Scientist: The target is Putative snRNP Sm-like protein: MDQARPLDALNRGRDKRVIIDLKNSKQFIGTLKAFDIHINTVLEDAEERVDGEAKRKLGTVFIRGDTIVSISLEK

The starting minibinder is: SNSPIEMFKELIKEGKPVTIVYIDEETDEVPSLRFIRKSKDILIVLYREDGKPELVVEVPVSEVLKFNNFEDLIAKIMGELKKNGKIVLQ

All structures and binding changes here are a computational model's predictions, not observations.

In the first round, what does the binder swap p.Leu11Ala do?

Colleague: The predicted effect is neutral, and the starting design stays. Leu11, in the binder's first helix, rests against target Thr60 and Phe62, while alanine keeps no lasting contact. Binder Val18 now reaches Thr60, which may offset the loss.

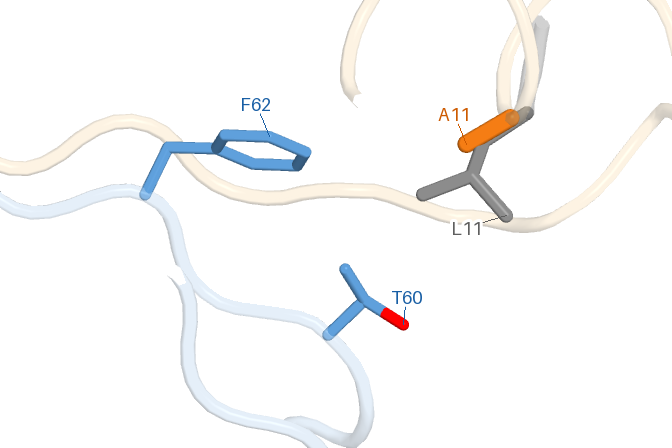
The swap p.Leu11Ala beside Thr60 and Phe62, with the old side chain gray, the new one orange and target residues blue. Here and below, any dashes link polar atoms that lie close in one sampled model; the text goes by what most predictions agree on, which may be fewer bonds.

Scientist: How does p.Glu71Tyr fare, in the binder's third helix?

Colleague: It is inferior by the score, so Glu71 stays. Both side chains only graze target Arg64, so the contacts show no cause. Removing a negative charge near that arginine may cost some attraction.

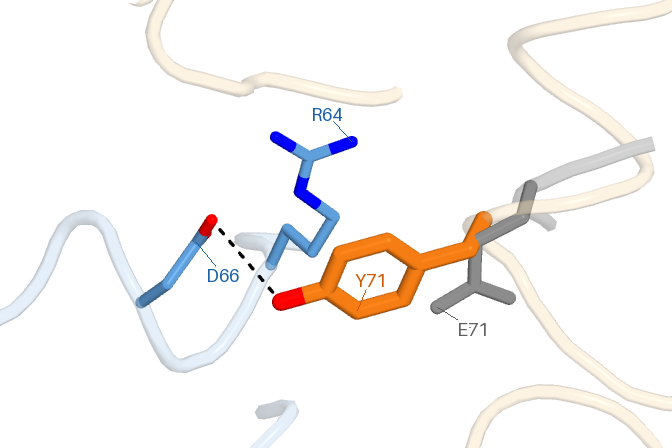
The swap p.Glu71Tyr with target Arg64 and Asp66.

Scientist: What about p.Pro17Thr, in a binder loop?

Colleague: It is predicted to diminish binding and is dropped. Threonine, like proline, hardly meets target Thr60, but binder Leu11 loses its contact with that residue. Proline restricts the backbone, so it may help hold this region in shape.

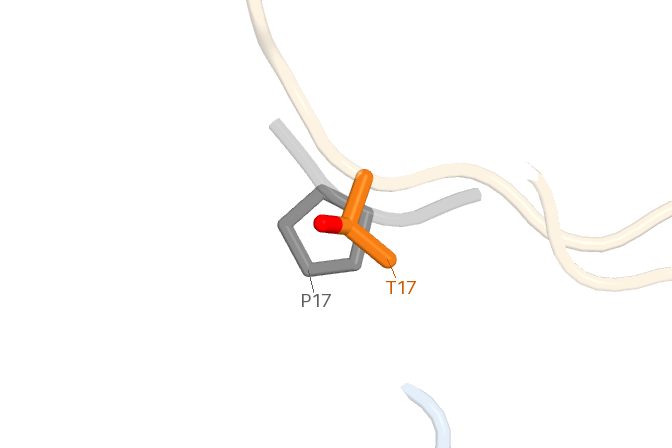
The swap p.Pro17Thr, with no target residue close enough to draw.

Scientist: And p.Tyr22Lys, in the loop after the binder's first strand?

Colleague: It underperforms in silico, so Tyr22 remains. Lysine still lies against target Arg64, but it puts a positive charge where an aromatic ring was, probably a poorer partner for arginine. Elsewhere, binder Met7 shifts from target Ala34 to Lys33, and binder Arg34 loses its hydrogen bond to the backbone of target Leu58.

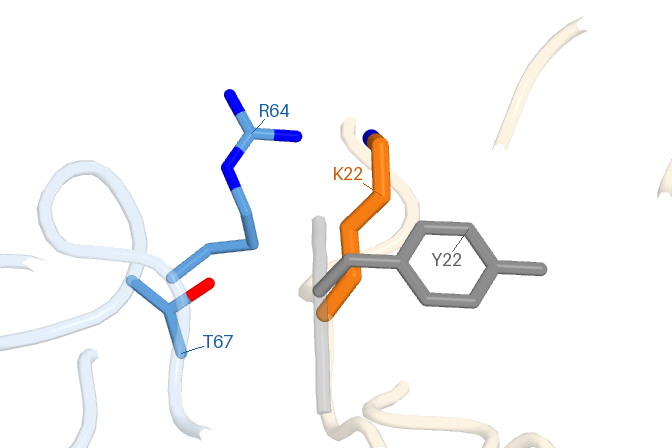
The swap p.Tyr22Lys with target Arg64 and Thr67.

Scientist: What happens with p.Pro17His?

Colleague: The predicted effect is negative, and proline is retained. Histidine also just brushes target Thr60, so the contacts don't explain the decline. With both threonine and histidine falling short, the likelier reason is the loss of proline's backbone constraint.

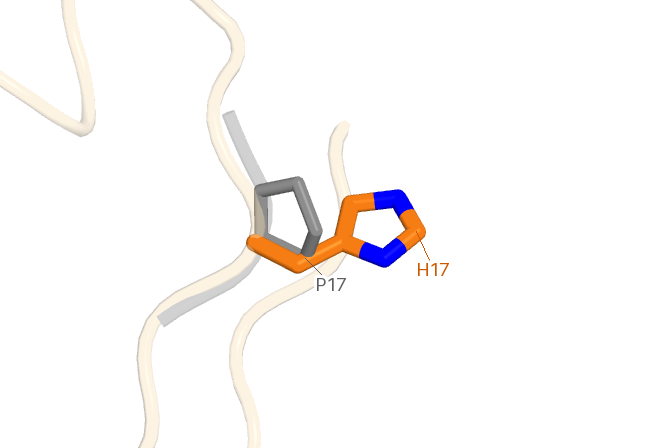
The swap p.Pro17His, with no target residue within drawing range.

Scientist: How does p.Leu11Phe compare with the best design so far?

Colleague: It is less likely to bind, by the model, so Leu11 stays. Phenylalanine keeps leucine's contact with target Thr60 but loses Phe62. Alanine gives up both without penalty, so lost contact alone is a poor explanation. The larger, rigid ring may fit awkwardly here.

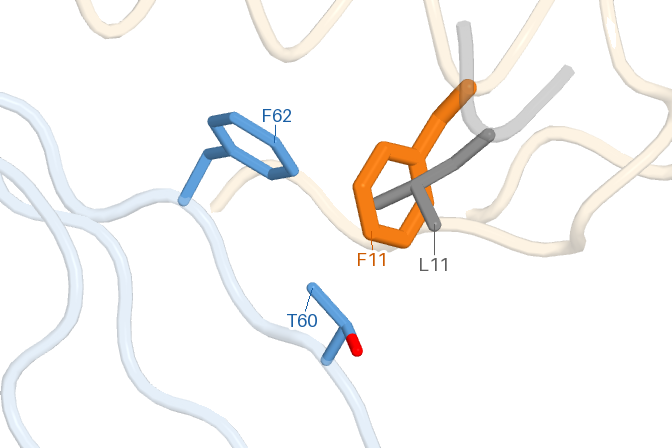
The swap p.Leu11Phe with target Thr60 and Phe62.

Scientist: What does p.Glu71Gln do?

Colleague: It is about level by the score and isn't adopted. Glutamine skims target Arg64 as glutamate does, though binder Phe70 loses contact with that arginine. Since this swap also removes the charge, tyrosine's penalty more plausibly comes from its size or shape.

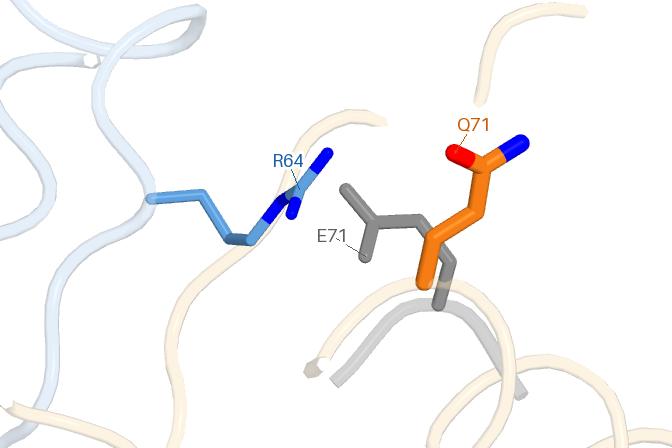
The swap p.Glu71Gln with target Arg64.

Scientist: And p.Val18Tyr, in the binder's first strand?

Colleague: It is predicted to diminish binding, so valine stays. Val18 sits against target Phe62, and tyrosine reaches Thr60 as well. Binder Ile20 also gains contact with Phe62, but binder Met7 and Phe8 both lose it. The bulky ring seems to displace the first helix from this hydrophobic patch.

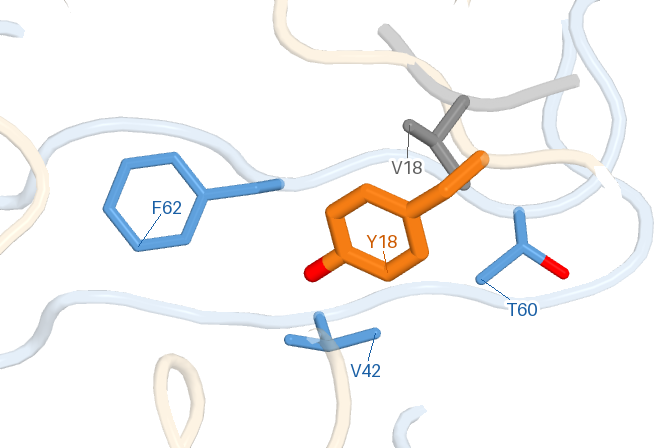
The swap p.Val18Tyr with target Val42, Thr60 and Phe62.

Scientist: What comes of p.Ile74Asp, in the third helix?

Colleague: Predicted binding is essentially unchanged, and the starting design is still the best so far. Isoleucine scarcely reaches target Arg64, whereas aspartate forms a salt bridge with it. Charged groups must shed water to pair, and that cost may cancel the attraction.

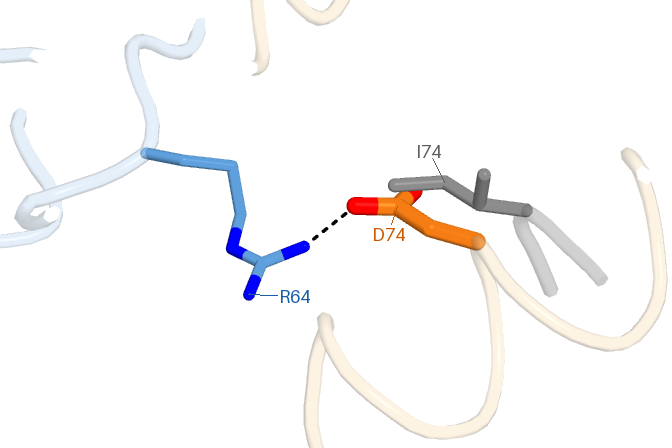
The swap p.Ile74Asp with target Arg64.

Scientist: How about p.Val56Ser, in the binder's fourth strand?

Colleague: It outperforms in silico and becomes the best design so far. Neither residue has a lasting target contact, so the effect is presumably indirect. Binder Asp28 gains a backbone hydrogen bond with target Asn24, while binder Val30 gains one with target Lys26 and meets Lys23. Binder Arg48 leaves the like-charged target Arg56, and binder Asp50 loses its salt bridge to Lys26. The smaller, polar serine may let the binder settle differently, but no single contact can take the credit.

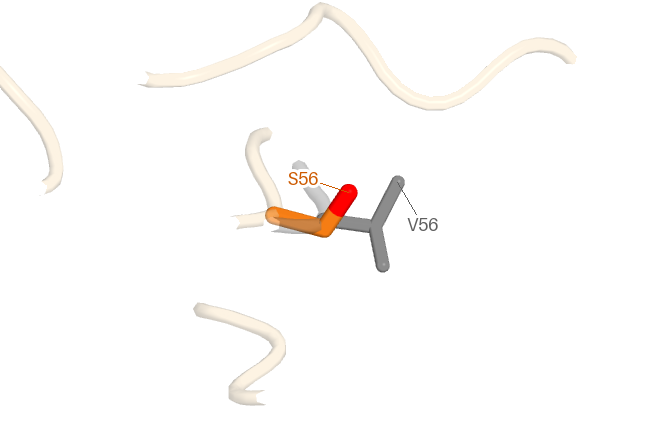
The swap p.Val56Ser, with no target residue near enough to show.

Scientist: With Ser56 in place, what does p.Val30Ile do?

Colleague: It is predicted to boost binding and is carried forward. In this binder loop, valine contacts target Lys23, Lys26 and Thr67. Isoleucine lies against Leu22, Lys23, Asn24 and Thr67, and binder Phe70 meets target Arg64. The backbone hydrogen bonds gained last round disappear, so the extra carbon probably fills this patch well enough to outweigh them.

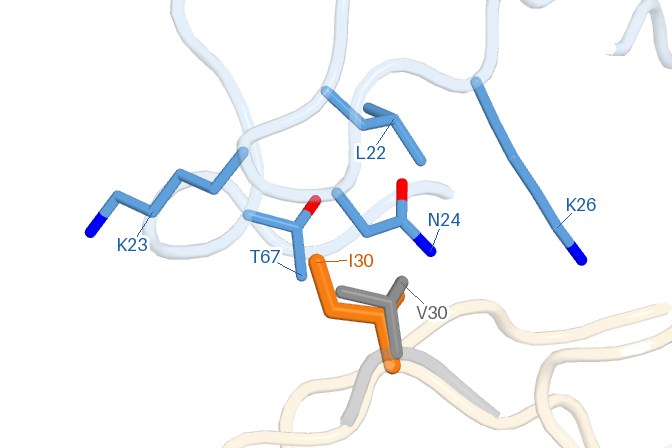
The swap p.Val30Ile with target Leu22, Lys23, Asn24, Lys26 and Thr67.

Scientist: What is the result of p.Ile23Glu?

Colleague: It ties in silico with the best design so far, so Ile23 stays. This binder loop residue lightly touches target Asp66 and Thr67. Glutamate makes a salt bridge with target Lys23 but also sits near the negative Asp66, so attraction and repulsion may cancel.

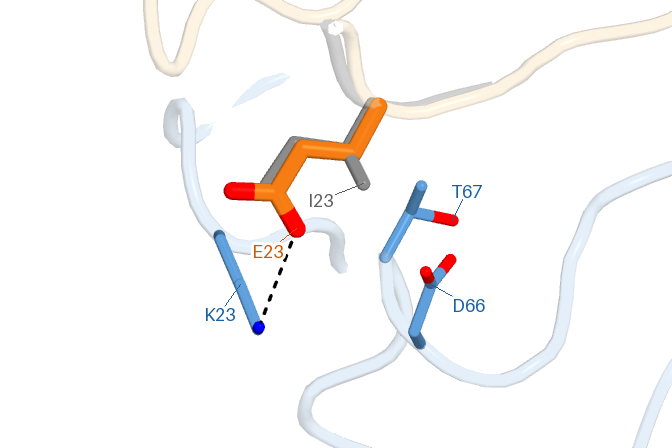
The swap p.Ile23Glu with target Lys23, Asp66 and Thr67.

Scientist: And p.Ser32Thr, in the binder's second strand?

Colleague: It is superior by the score and is kept, joining Ser56 and Ile30. Threonine preserves serine's hydrogen bond to target Arg56, and its branched side chain generally suits strands. Binder Thr19 gains contact with target Val61, and binder Arg34 with target Leu58. Binder Pro4 moves from target Phe35, Asp36 and Asn40 onto Phe62. A steadier strand may seat the whole binder better.

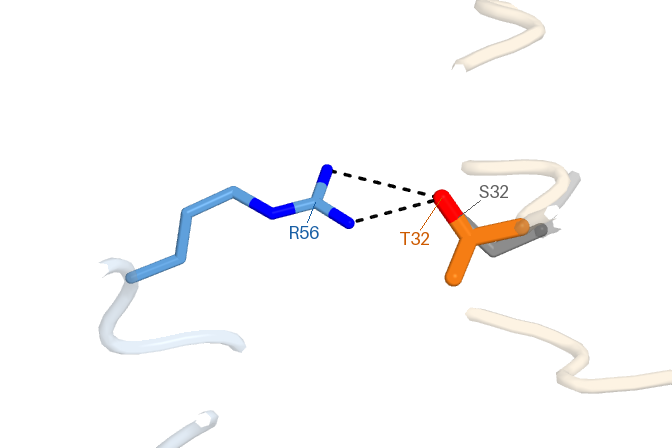
The swap p.Ser32Thr with target Arg56.

Scientist: On that design, what does p.Ile30Val do?

Colleague: The predicted effect is strongly negative, so Ile30 stays. Valine keeps target Asn24 and Thr67 and regains the backbone hydrogen bond to Lys26, but loses Leu22 and Lys23. Binder Pro4 also slips from target Phe62 to Phe35 and Asp36. Again, filling the patch appears to matter more than the hydrogen bond.

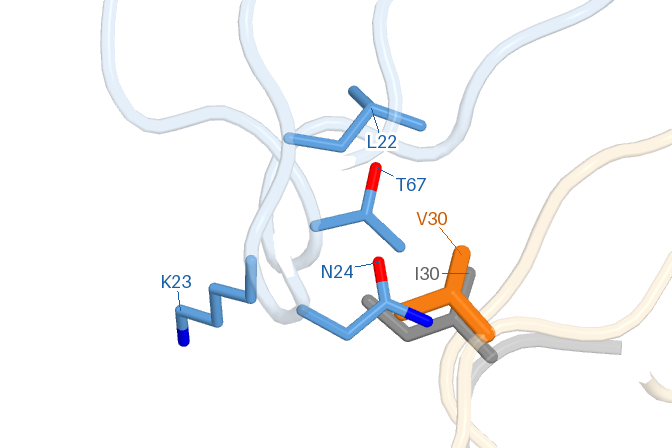
The swap p.Ile30Val with target Leu22, Lys23, Asn24 and Thr67.

Scientist: What about p.Ile30Ser?

Colleague: It is far less likely to bind, by the model, and is discarded. Serine hydrogen-bonds to target Asn24 and Lys26 but gives up isoleucine's fit against Leu22, Lys23, Asn24 and Thr67. Binder Pro4 leaves target Phe62, and binder Arg34 leaves target Leu58. Although several residues around binder position 30 are polar, their carbon atoms seem to offer a surface that suits a nonpolar partner.

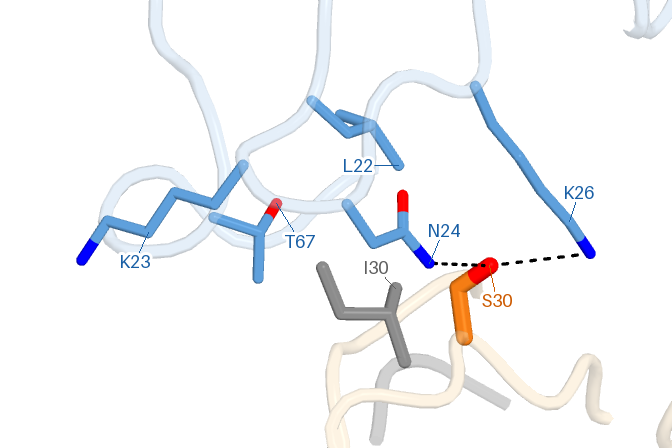
The swap p.Ile30Ser with target Leu22, Lys23, Asn24, Lys26 and Thr67.

Scientist: How does p.Tyr22Ser do?

Colleague: It is inferior by the score, and tyrosine is retained. Serine loses the contact with target Arg64 and only grazes Thr67. Binder Pro4, Thr19 and Arg34 also part from target Phe62, Val61 and Leu58, respectively. Both lysine and serine fall short here, which suggests that the arginine favors a broad aromatic face.

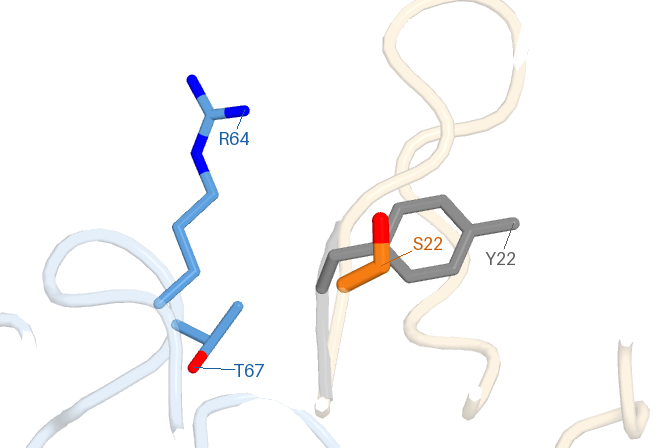
The swap p.Tyr22Ser with target Arg64 and Thr67.

Scientist: And p.Ile23Thr?

Colleague: It underperforms by a wide margin in silico, so Ile23 remains. In the best design so far, isoleucine now rests against target Asp66 and Thr67. Threonine trades that for backbone and side-chain hydrogen bonds with Thr67, and binder Pro4 loses target Phe62. Glutamate is tolerated here in an earlier design, so polarity alone is an unlikely cause. The new bonds may favor a poorer seating of the binder.

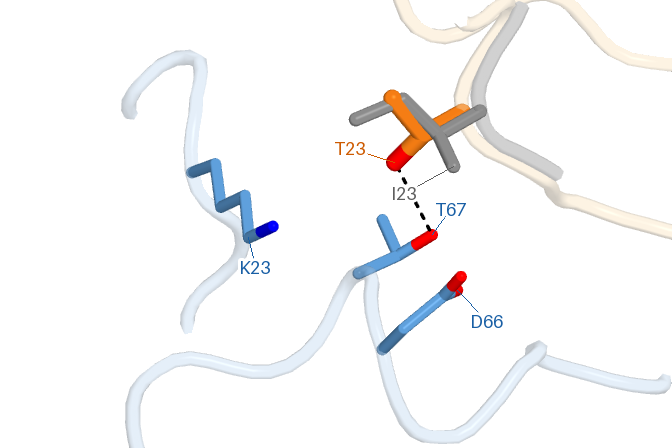
The swap p.Ile23Thr with target Lys23, Asp66 and Thr67.

Scientist: Which design is best overall?

Colleague: The one carrying p.Val30Ile/p.Ser32Thr/p.Val56Ser. It is far superior to the start by the score, and its interface is predicted with confidence. Its sequence is: SNSPIEMFKELIKEGKPVTIVYIDEETDEIPTLRFIRKSKDILIVLYREDGKPELSVEVPVSEVLKFNNFEDLIAKIMGELKKNGKIVLQ

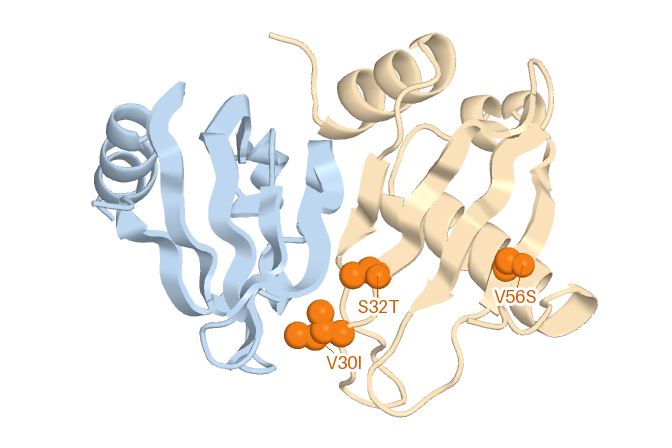
The final complex, with the target pale blue, the binder pale orange and the side chains changed by p.Val30Ile/p.Ser32Thr/p.Val56Ser as orange spheres.

Scientist: So what does this target want from a binder?

Colleague: The predictions favor a paired strand with nonpolar side chains around it. Binder Thr19 and Val21 form backbone hydrogen bonds along target Thr60, Phe62 and Arg64. Binder Pro4, Met7, Phe8, Leu11, Val18 and Phe70 surround target Phe62. Modest aliphatic side chains suit binder positions 11 and 18, and proline suits 17.

In the binder's loop, they favor tyrosine at 22 against target Arg64, isoleucine at 23 against target Asp66 and Thr67, and isoleucine at 30 reaching target Leu22. Threonine at binder position 32 keeps a hydrogen bond to target Arg56, and serine at binder position 56 appears to help from outside the interface.

They disfavor aromatic rings at binder positions 11, 18 and 71, lysine or serine at 22, threonine at 23 and smaller side chains at 30. New salt bridges from 23 or 74 bring no predicted gain, and trading a snug nonpolar fit for hydrogen bonds at 23 or 30 is predicted to weaken binding sharply.